Target: the tRNA 2-thiocytidine biosynthesis protein TtcA from Bacillota, or one domain of it: MKRVMGAMRKACEDYNMIEDGDKIAVGFSGGKDSAALLYALKLYQRFSPQKFELEAITVDPGFKNLNLDEGRRFIEGLGIPYTVVKTHIAEVVFDIRKESSPCALCSRMRRGAIYETAKERGITKVAFGHHLDDGIATLFMSMFYEGRVSTFKPVTYLSRQDITMIRPLIYATEDAIKAAVENNDIPVIKSPCPADGHTKREEANEFVSMFASKIPDFRKRMLKALQNKEQTQLWF

Starting minibinder: QEDISSMTKSELLTALENQIDDPNISPEEALSLIRALLSQVGDDDDDDDDDDDDDYFYQLMYRFARINPEDIKELLRAR

All structures and binding effects described here are computed predictions, not measurements.

## Round 1

The predicted affinity conferred by D50E, D53N and Y62R trails far behind that of the template (the best design so far), which is kept. In the template, the binder's Asp50 and Asp53 pair with target Arg167 and Arg160, and its Tyr62 lies against target Thr87, Ile89, Ala113 and Glu116. Arginine may suit that partly nonpolar patch poorly, but the variant cannot be placed reliably, so the cause is uncertain.

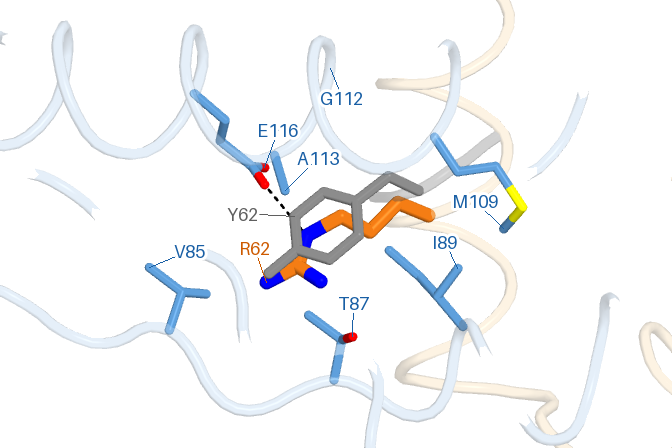
Y62R beside target Thr87, Ile89, Ala113 and Glu116, with the old side chain gray, the new one orange and target residues blue. The close-ups each come from a single predicted structure, whose polar contacts are dashed; a bond that most other predictions lack is treated as absent in the text.

## Round 2

If you make D44Q, D49N and R77I, predicted binding stays put, and so does the template. The binder's loop gives up salt bridges to target Arg108 and Arg148, but also sheds repulsion from target Glu146, and these effects may cancel. Binder Ile77 touches target Ile96 as the arginine did.

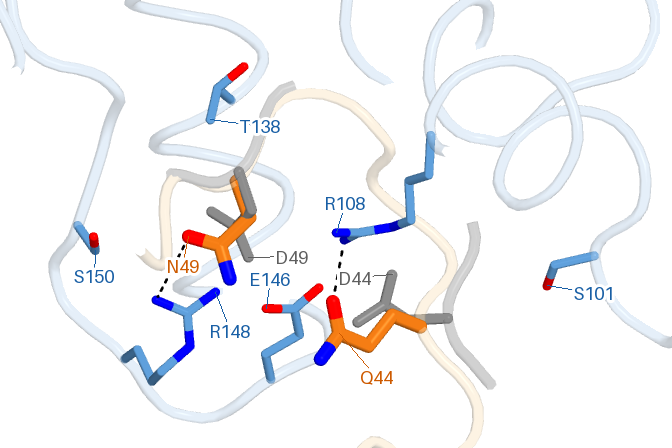
D44Q and D49N near target Arg108, Glu146 and Arg148.

## Round 3

The Y58H, P69R variant is predicted to bind less avidly than the template and is dropped. Binder Tyr58 covers target Leu105 and Arg108, whereas the smaller, more polar histidine retains only Arg108. Binder Arg69 finds no lasting partner where proline rested on target His88. Either loss could matter.

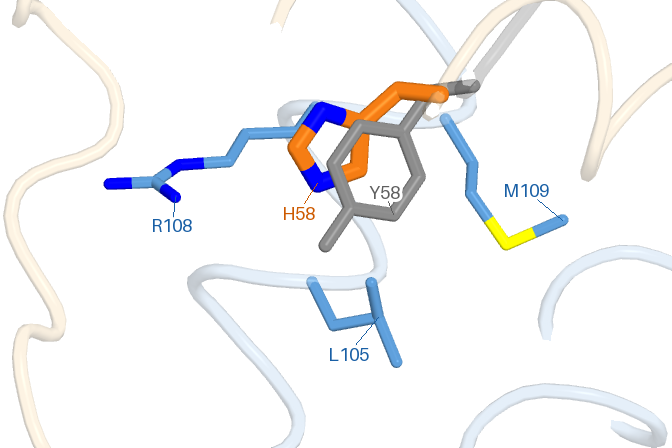
Y58H beside target Leu105, Arg108 and Met109.

## Round 4

One would expect the T14Q, D50N variant to bind about as tightly as the template, which stands. Binder position 14 only grazes target Arg160 either way. Binder Asn50 forfeits the aspartate's salt bridge to target Arg167 and its hydrogen bonds to Thr156 and the Lys153 backbone, so this network appears dispensable.

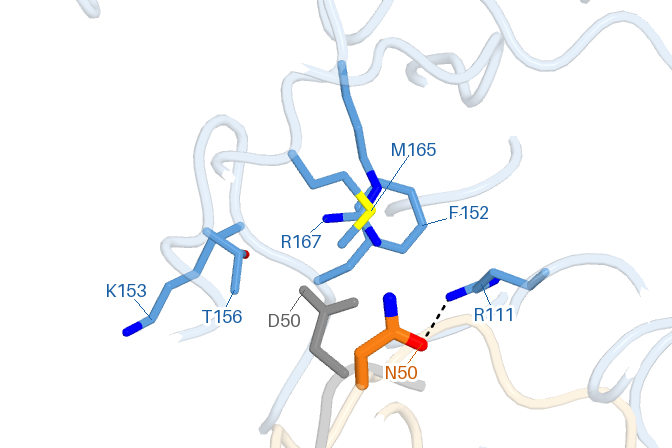
D50N near target Phe152, Lys153, Thr156 and Arg167.

## Round 5

Our model suggests that D55E with I72M enhances recognition of the target, and the variant becomes the template. Binder Glu55 keeps the aspartate's salt bridge to target Arg111, while adding packing on Leu158 and hydrogen bonds with Tyr115 and Gln161. Binder Met72 meets target Val92, as isoleucine did, though its flexible chain may fit better. The two contributions cannot be separated.

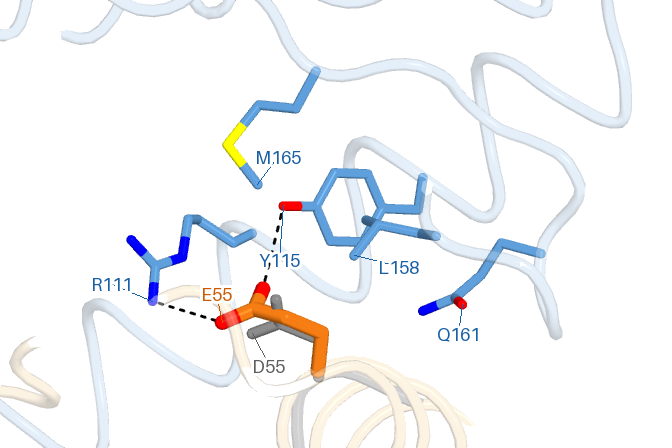
D55E among target Arg111, Tyr115, Leu158 and Gln161.

## Round 6

Introduced together, T14D, E55A and A65T give an improved predicted affinity, and all enter the template. Binder Asp14 forms a salt bridge with target Arg160, which threonine only brushed. Binder Thr65, larger than alanine, fills space against target Val92 and Met109. Binder Ala55 retains only the contact with target Leu158, so the glutamate's polar bonds seem unnecessary, or their loss is outweighed.

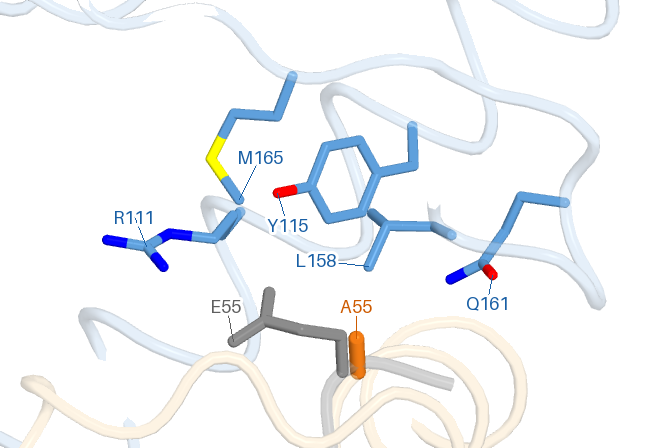
E55A among target Arg111, Tyr115, Leu158 and Gln161.

## Round 7

The computed affinity conferred by A55T and P69T roughly equals that of the template, and neither is kept. Binder Thr55 adds target Tyr115 to its contact with Leu158, and binder Thr69 takes over proline's place on target His88. Both sites seem to accept a small branched side chain.

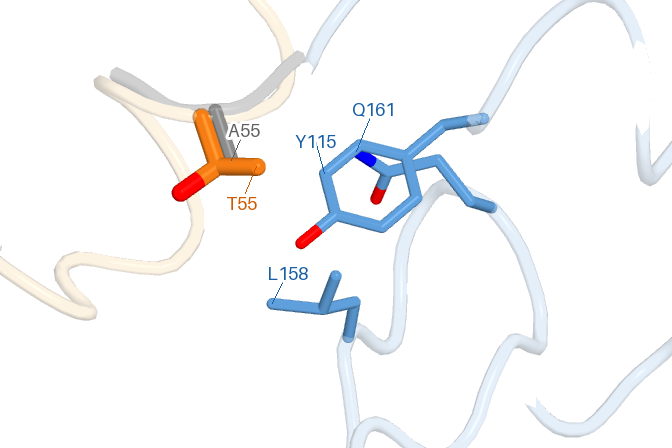
A55T beside target Tyr115, Leu158 and Gln161.

## Round 8

If you make Y56M, Q59H and D71A, modelled binding holds steady, leaving the template unchanged. Binder Met56 lies along target Arg160 and Gln161 as tyrosine did, suggesting that no ring is required. Binder His59 preserves glutamine's hydrogen bond to target Glu116, though not the one to Gln161. Binder position 71 has no stable partner.

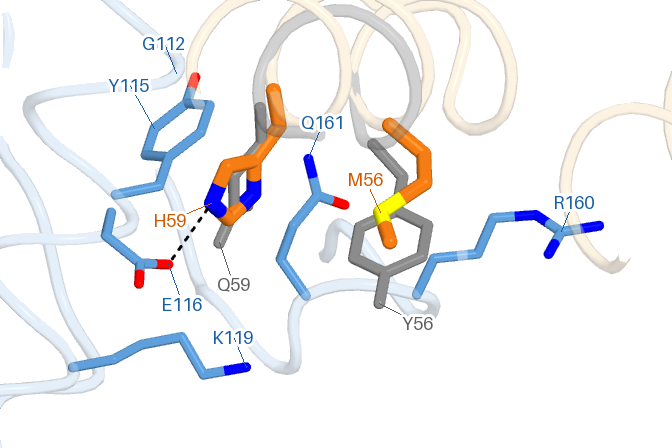
Y56M and Q59H near target Glu116, Arg160 and Gln161.

## Round 9

The Q59H, Y62H, P69R variant is predicted to bind less avidly than the template and is set aside. Binder His62 hydrogen-bonds to target Glu116 but loses tyrosine's packing on Ile89, a plausible cost. Binder His59, tolerated earlier, now lacks its bond to that glutamate. Binder Arg69 gains a salt bridge to target Glu91, yet both variants carrying it fare worse, so it too is suspect.

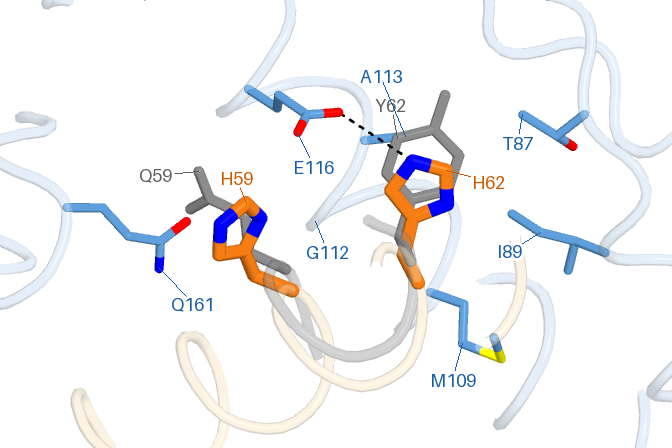
Y62H and Q59H near target Thr87, Ile89, Glu116 and Gln161.

## Round 10

One would expect the L13Y, D43L, K73Y variant to bind far more weakly than the template, which remains. Binder Tyr73 hydrogen-bonds to target His88 and Glu91 but cannot reproduce lysine's salt bridge to Glu91. Binder Tyr13 loses leucine's packing on target Arg160, and binder Leu43 trades a hydrogen bond to target Ser100 for contact with Arg97. All three may contribute.

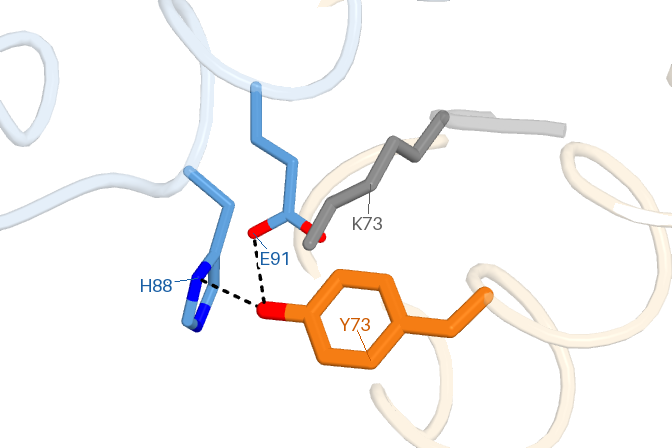
K73Y beside target His88 and Glu91, with the old binder superposed on the new pose.

## Round 11

Our model suggests that D53S with E70Q hardly affects recognition, so the template stays. Binder Ser53 abandons a salt bridge to target Arg160, while binder Gln70 replaces repulsion from target Glu91 with a hydrogen bond. The changes may offset each other, or both may be minor.

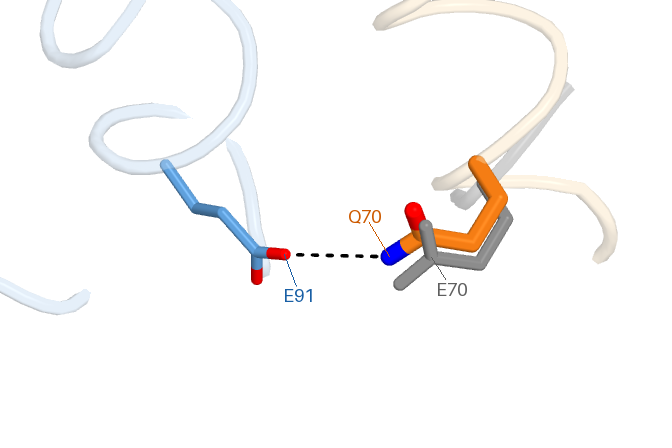
E70Q beside target Glu91.

## Round 12

Introduced into the binder, A55G and R63E give a severely compromised predicted affinity and are discarded. Binder Glu63 puts a negative charge beside target Glu116, where arginine made a salt bridge. Binder Gly55 loses the contact with target Leu158 and may also loosen its own helix.

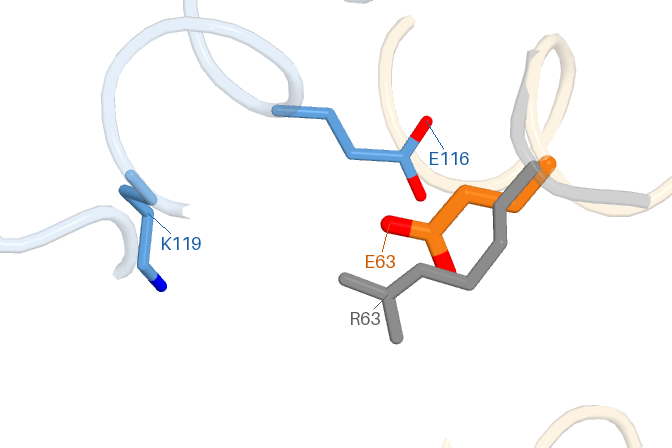
R63E beside target Glu116 and Lys119.

## Round 13

The predicted affinity conferred by D48H and K73M trails that of the template, which is retained. Binder His48 extends beyond the aspartate's partner, target Thr138, to Ser142, Arg148, Ser150 and Thr151. Binder Met73 still touches target Glu91 but has no charge to pair with it. That lost salt bridge may be responsible, although the binder's loop also rearranges.

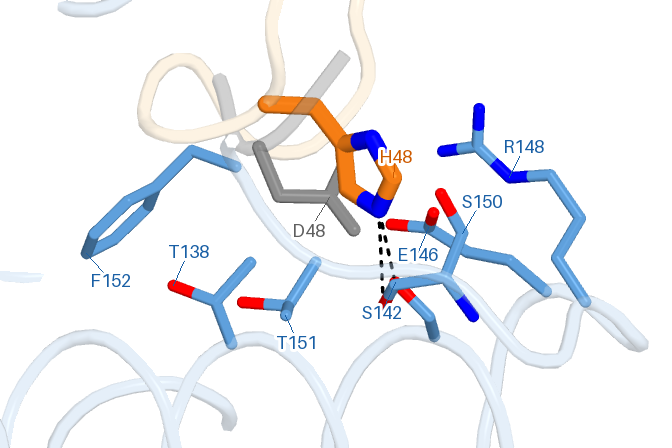
D48H among target Thr138, Ser142, Arg148, Ser150 and Thr151.

## Round 14

If you make D22N and D45E, computed binding barely moves, and neither edit is adopted. Binder position 22 has no persistent target contact. The longer binder Glu45 exchanges a hydrogen bond to target Ser101 for one to the Lys200 backbone, apparently an even trade.

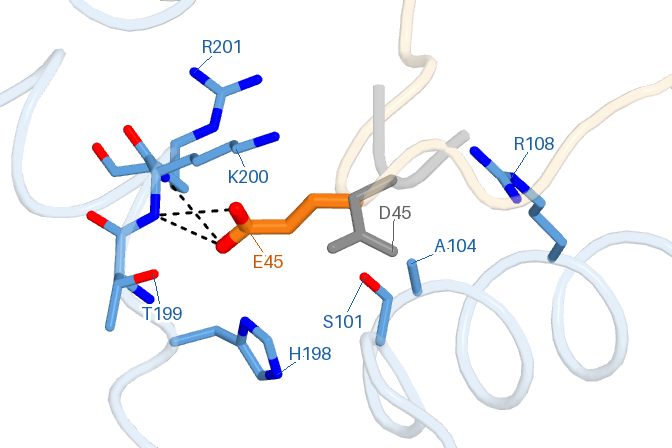
D45E near target Ser101 and Lys200.

## Round 15

The D43E, D53L variant is predicted to bind about as well as the template, which carries on. Binder Glu43 loses the hydrogen bond to target Ser100, and binder Leu53 the salt bridge to target Arg160. Neither seems essential, perhaps because water competes for such polar bonds and binder Asp14 offers Arg160 another partner.

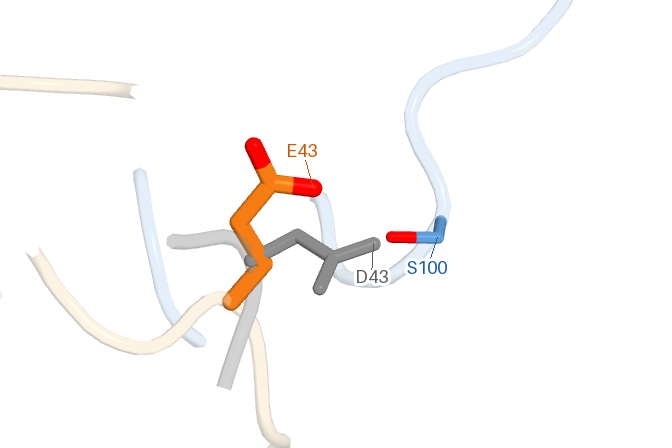
D43E beside target Ser100.

## Round 16

One would expect the D50N, D52N, Y62F variant to bind about as tightly as the template, and it is not kept. Binder Phe62 preserves tyrosine's packing on target Thr87, Ile89, Ala113 and Glu116, implying that the ring matters more than the hydroxyl. Binder Asn52 still hydrogen-bonds to target Ser159, while binder Asn50 again gives up the pairing with target Arg167.

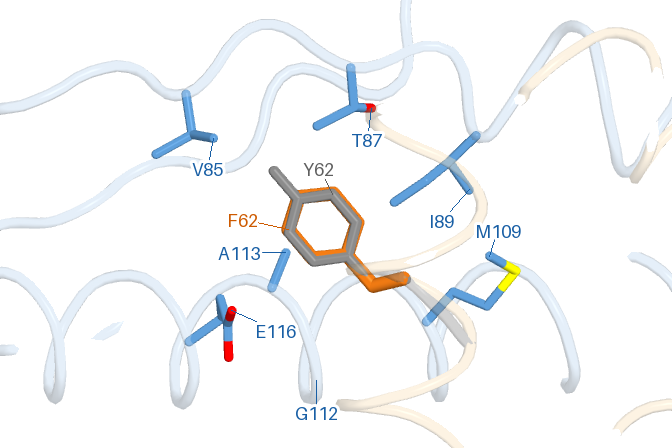
Y62F against target Thr87, Ile89, Ala113 and Glu116.

## Round 17

Our model suggests that R66N with K73N hinders recognition, so the template holds. Binder Arg66 forms salt bridges with target Glu116 and Glu120, and binder Lys73 with target Glu91. The short, neutral asparagines make none of these, probably leaving this acidic surface poorly matched.

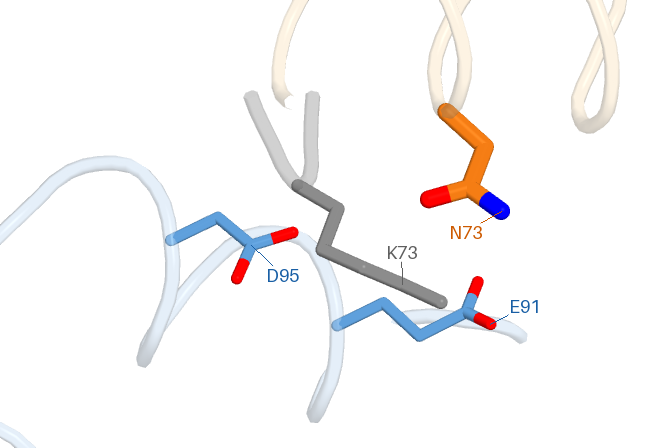
K73N near target Glu91 and Asp95, with the old binder superposed on the new pose.

## Round 18

Introduced into the binder, D48E and R79Q leave predicted affinity roughly conserved, and the template is unchanged. Binder Glu48 leaves target Thr138 to form a salt bridge with Arg111 and a hydrogen bond with His130. Binder Gln79 loses arginine's salt bridge to target Glu99, possibly cancelling any gain.

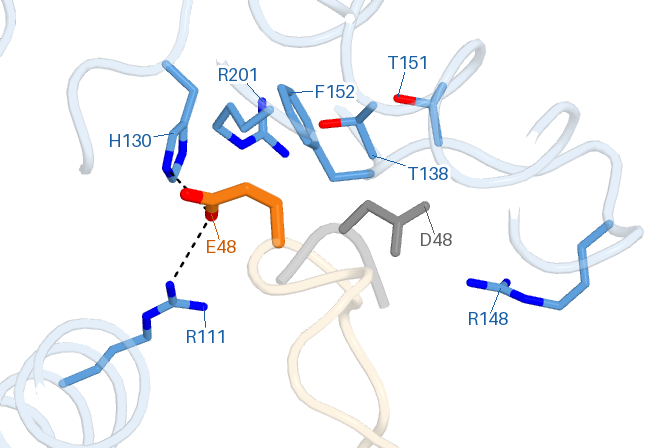
D48E among target Arg111, His130, Thr138 and Phe152.

## What the target wants

The best design comes from round 6, differs from the start by T14D, D55A, A65T and I72M, and is predicted to bind better: QEDISSMTKSELLDALENQIDDPNISPEEALSLIRALLSQVGDDDDDDDDDDDDAYFYQLMYRFTRINPEDMKELLRAR

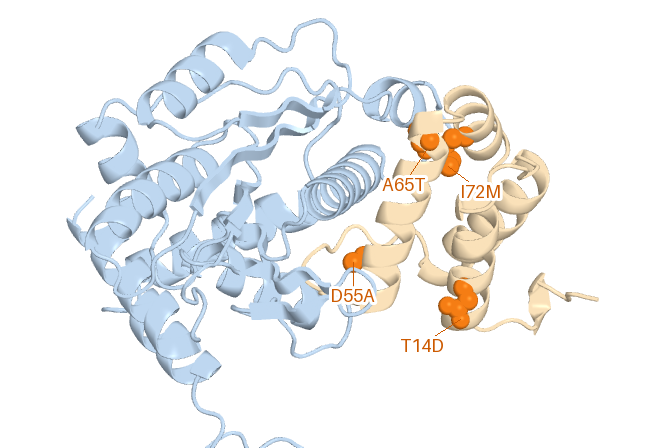
The final complex, with the target pale blue, the binder pale orange and the changed side chains as orange spheres.

Since edits came in groups, each position's role is an inference. The predictions favor close packing by the binder's last two helices: tyrosine or phenylalanine at 62 against target Ile89 and Ala113, tyrosine at 58 against target Leu105, and threonine at 65 and methionine at 72 against target Val92. Alanine or threonine at binder position 55 suffices for target Leu158.

They also favor long, positive side chains at binder positions 63, 66 and 73, facing target Glu116, Glu120 and Glu91, and support Leu13 and Asp14 in the binder beside target Arg160. The binder's acidic loop and Asp53 are more forgiving, often losing polar bonds at no evident cost.

The changes to avoid, all seen in variants predicted to bind more weakly, include histidine at binder position 58, histidine or arginine at 62, arginine at 69, glycine at 55, and removal or reversal of the positive charges facing the target's glutamates.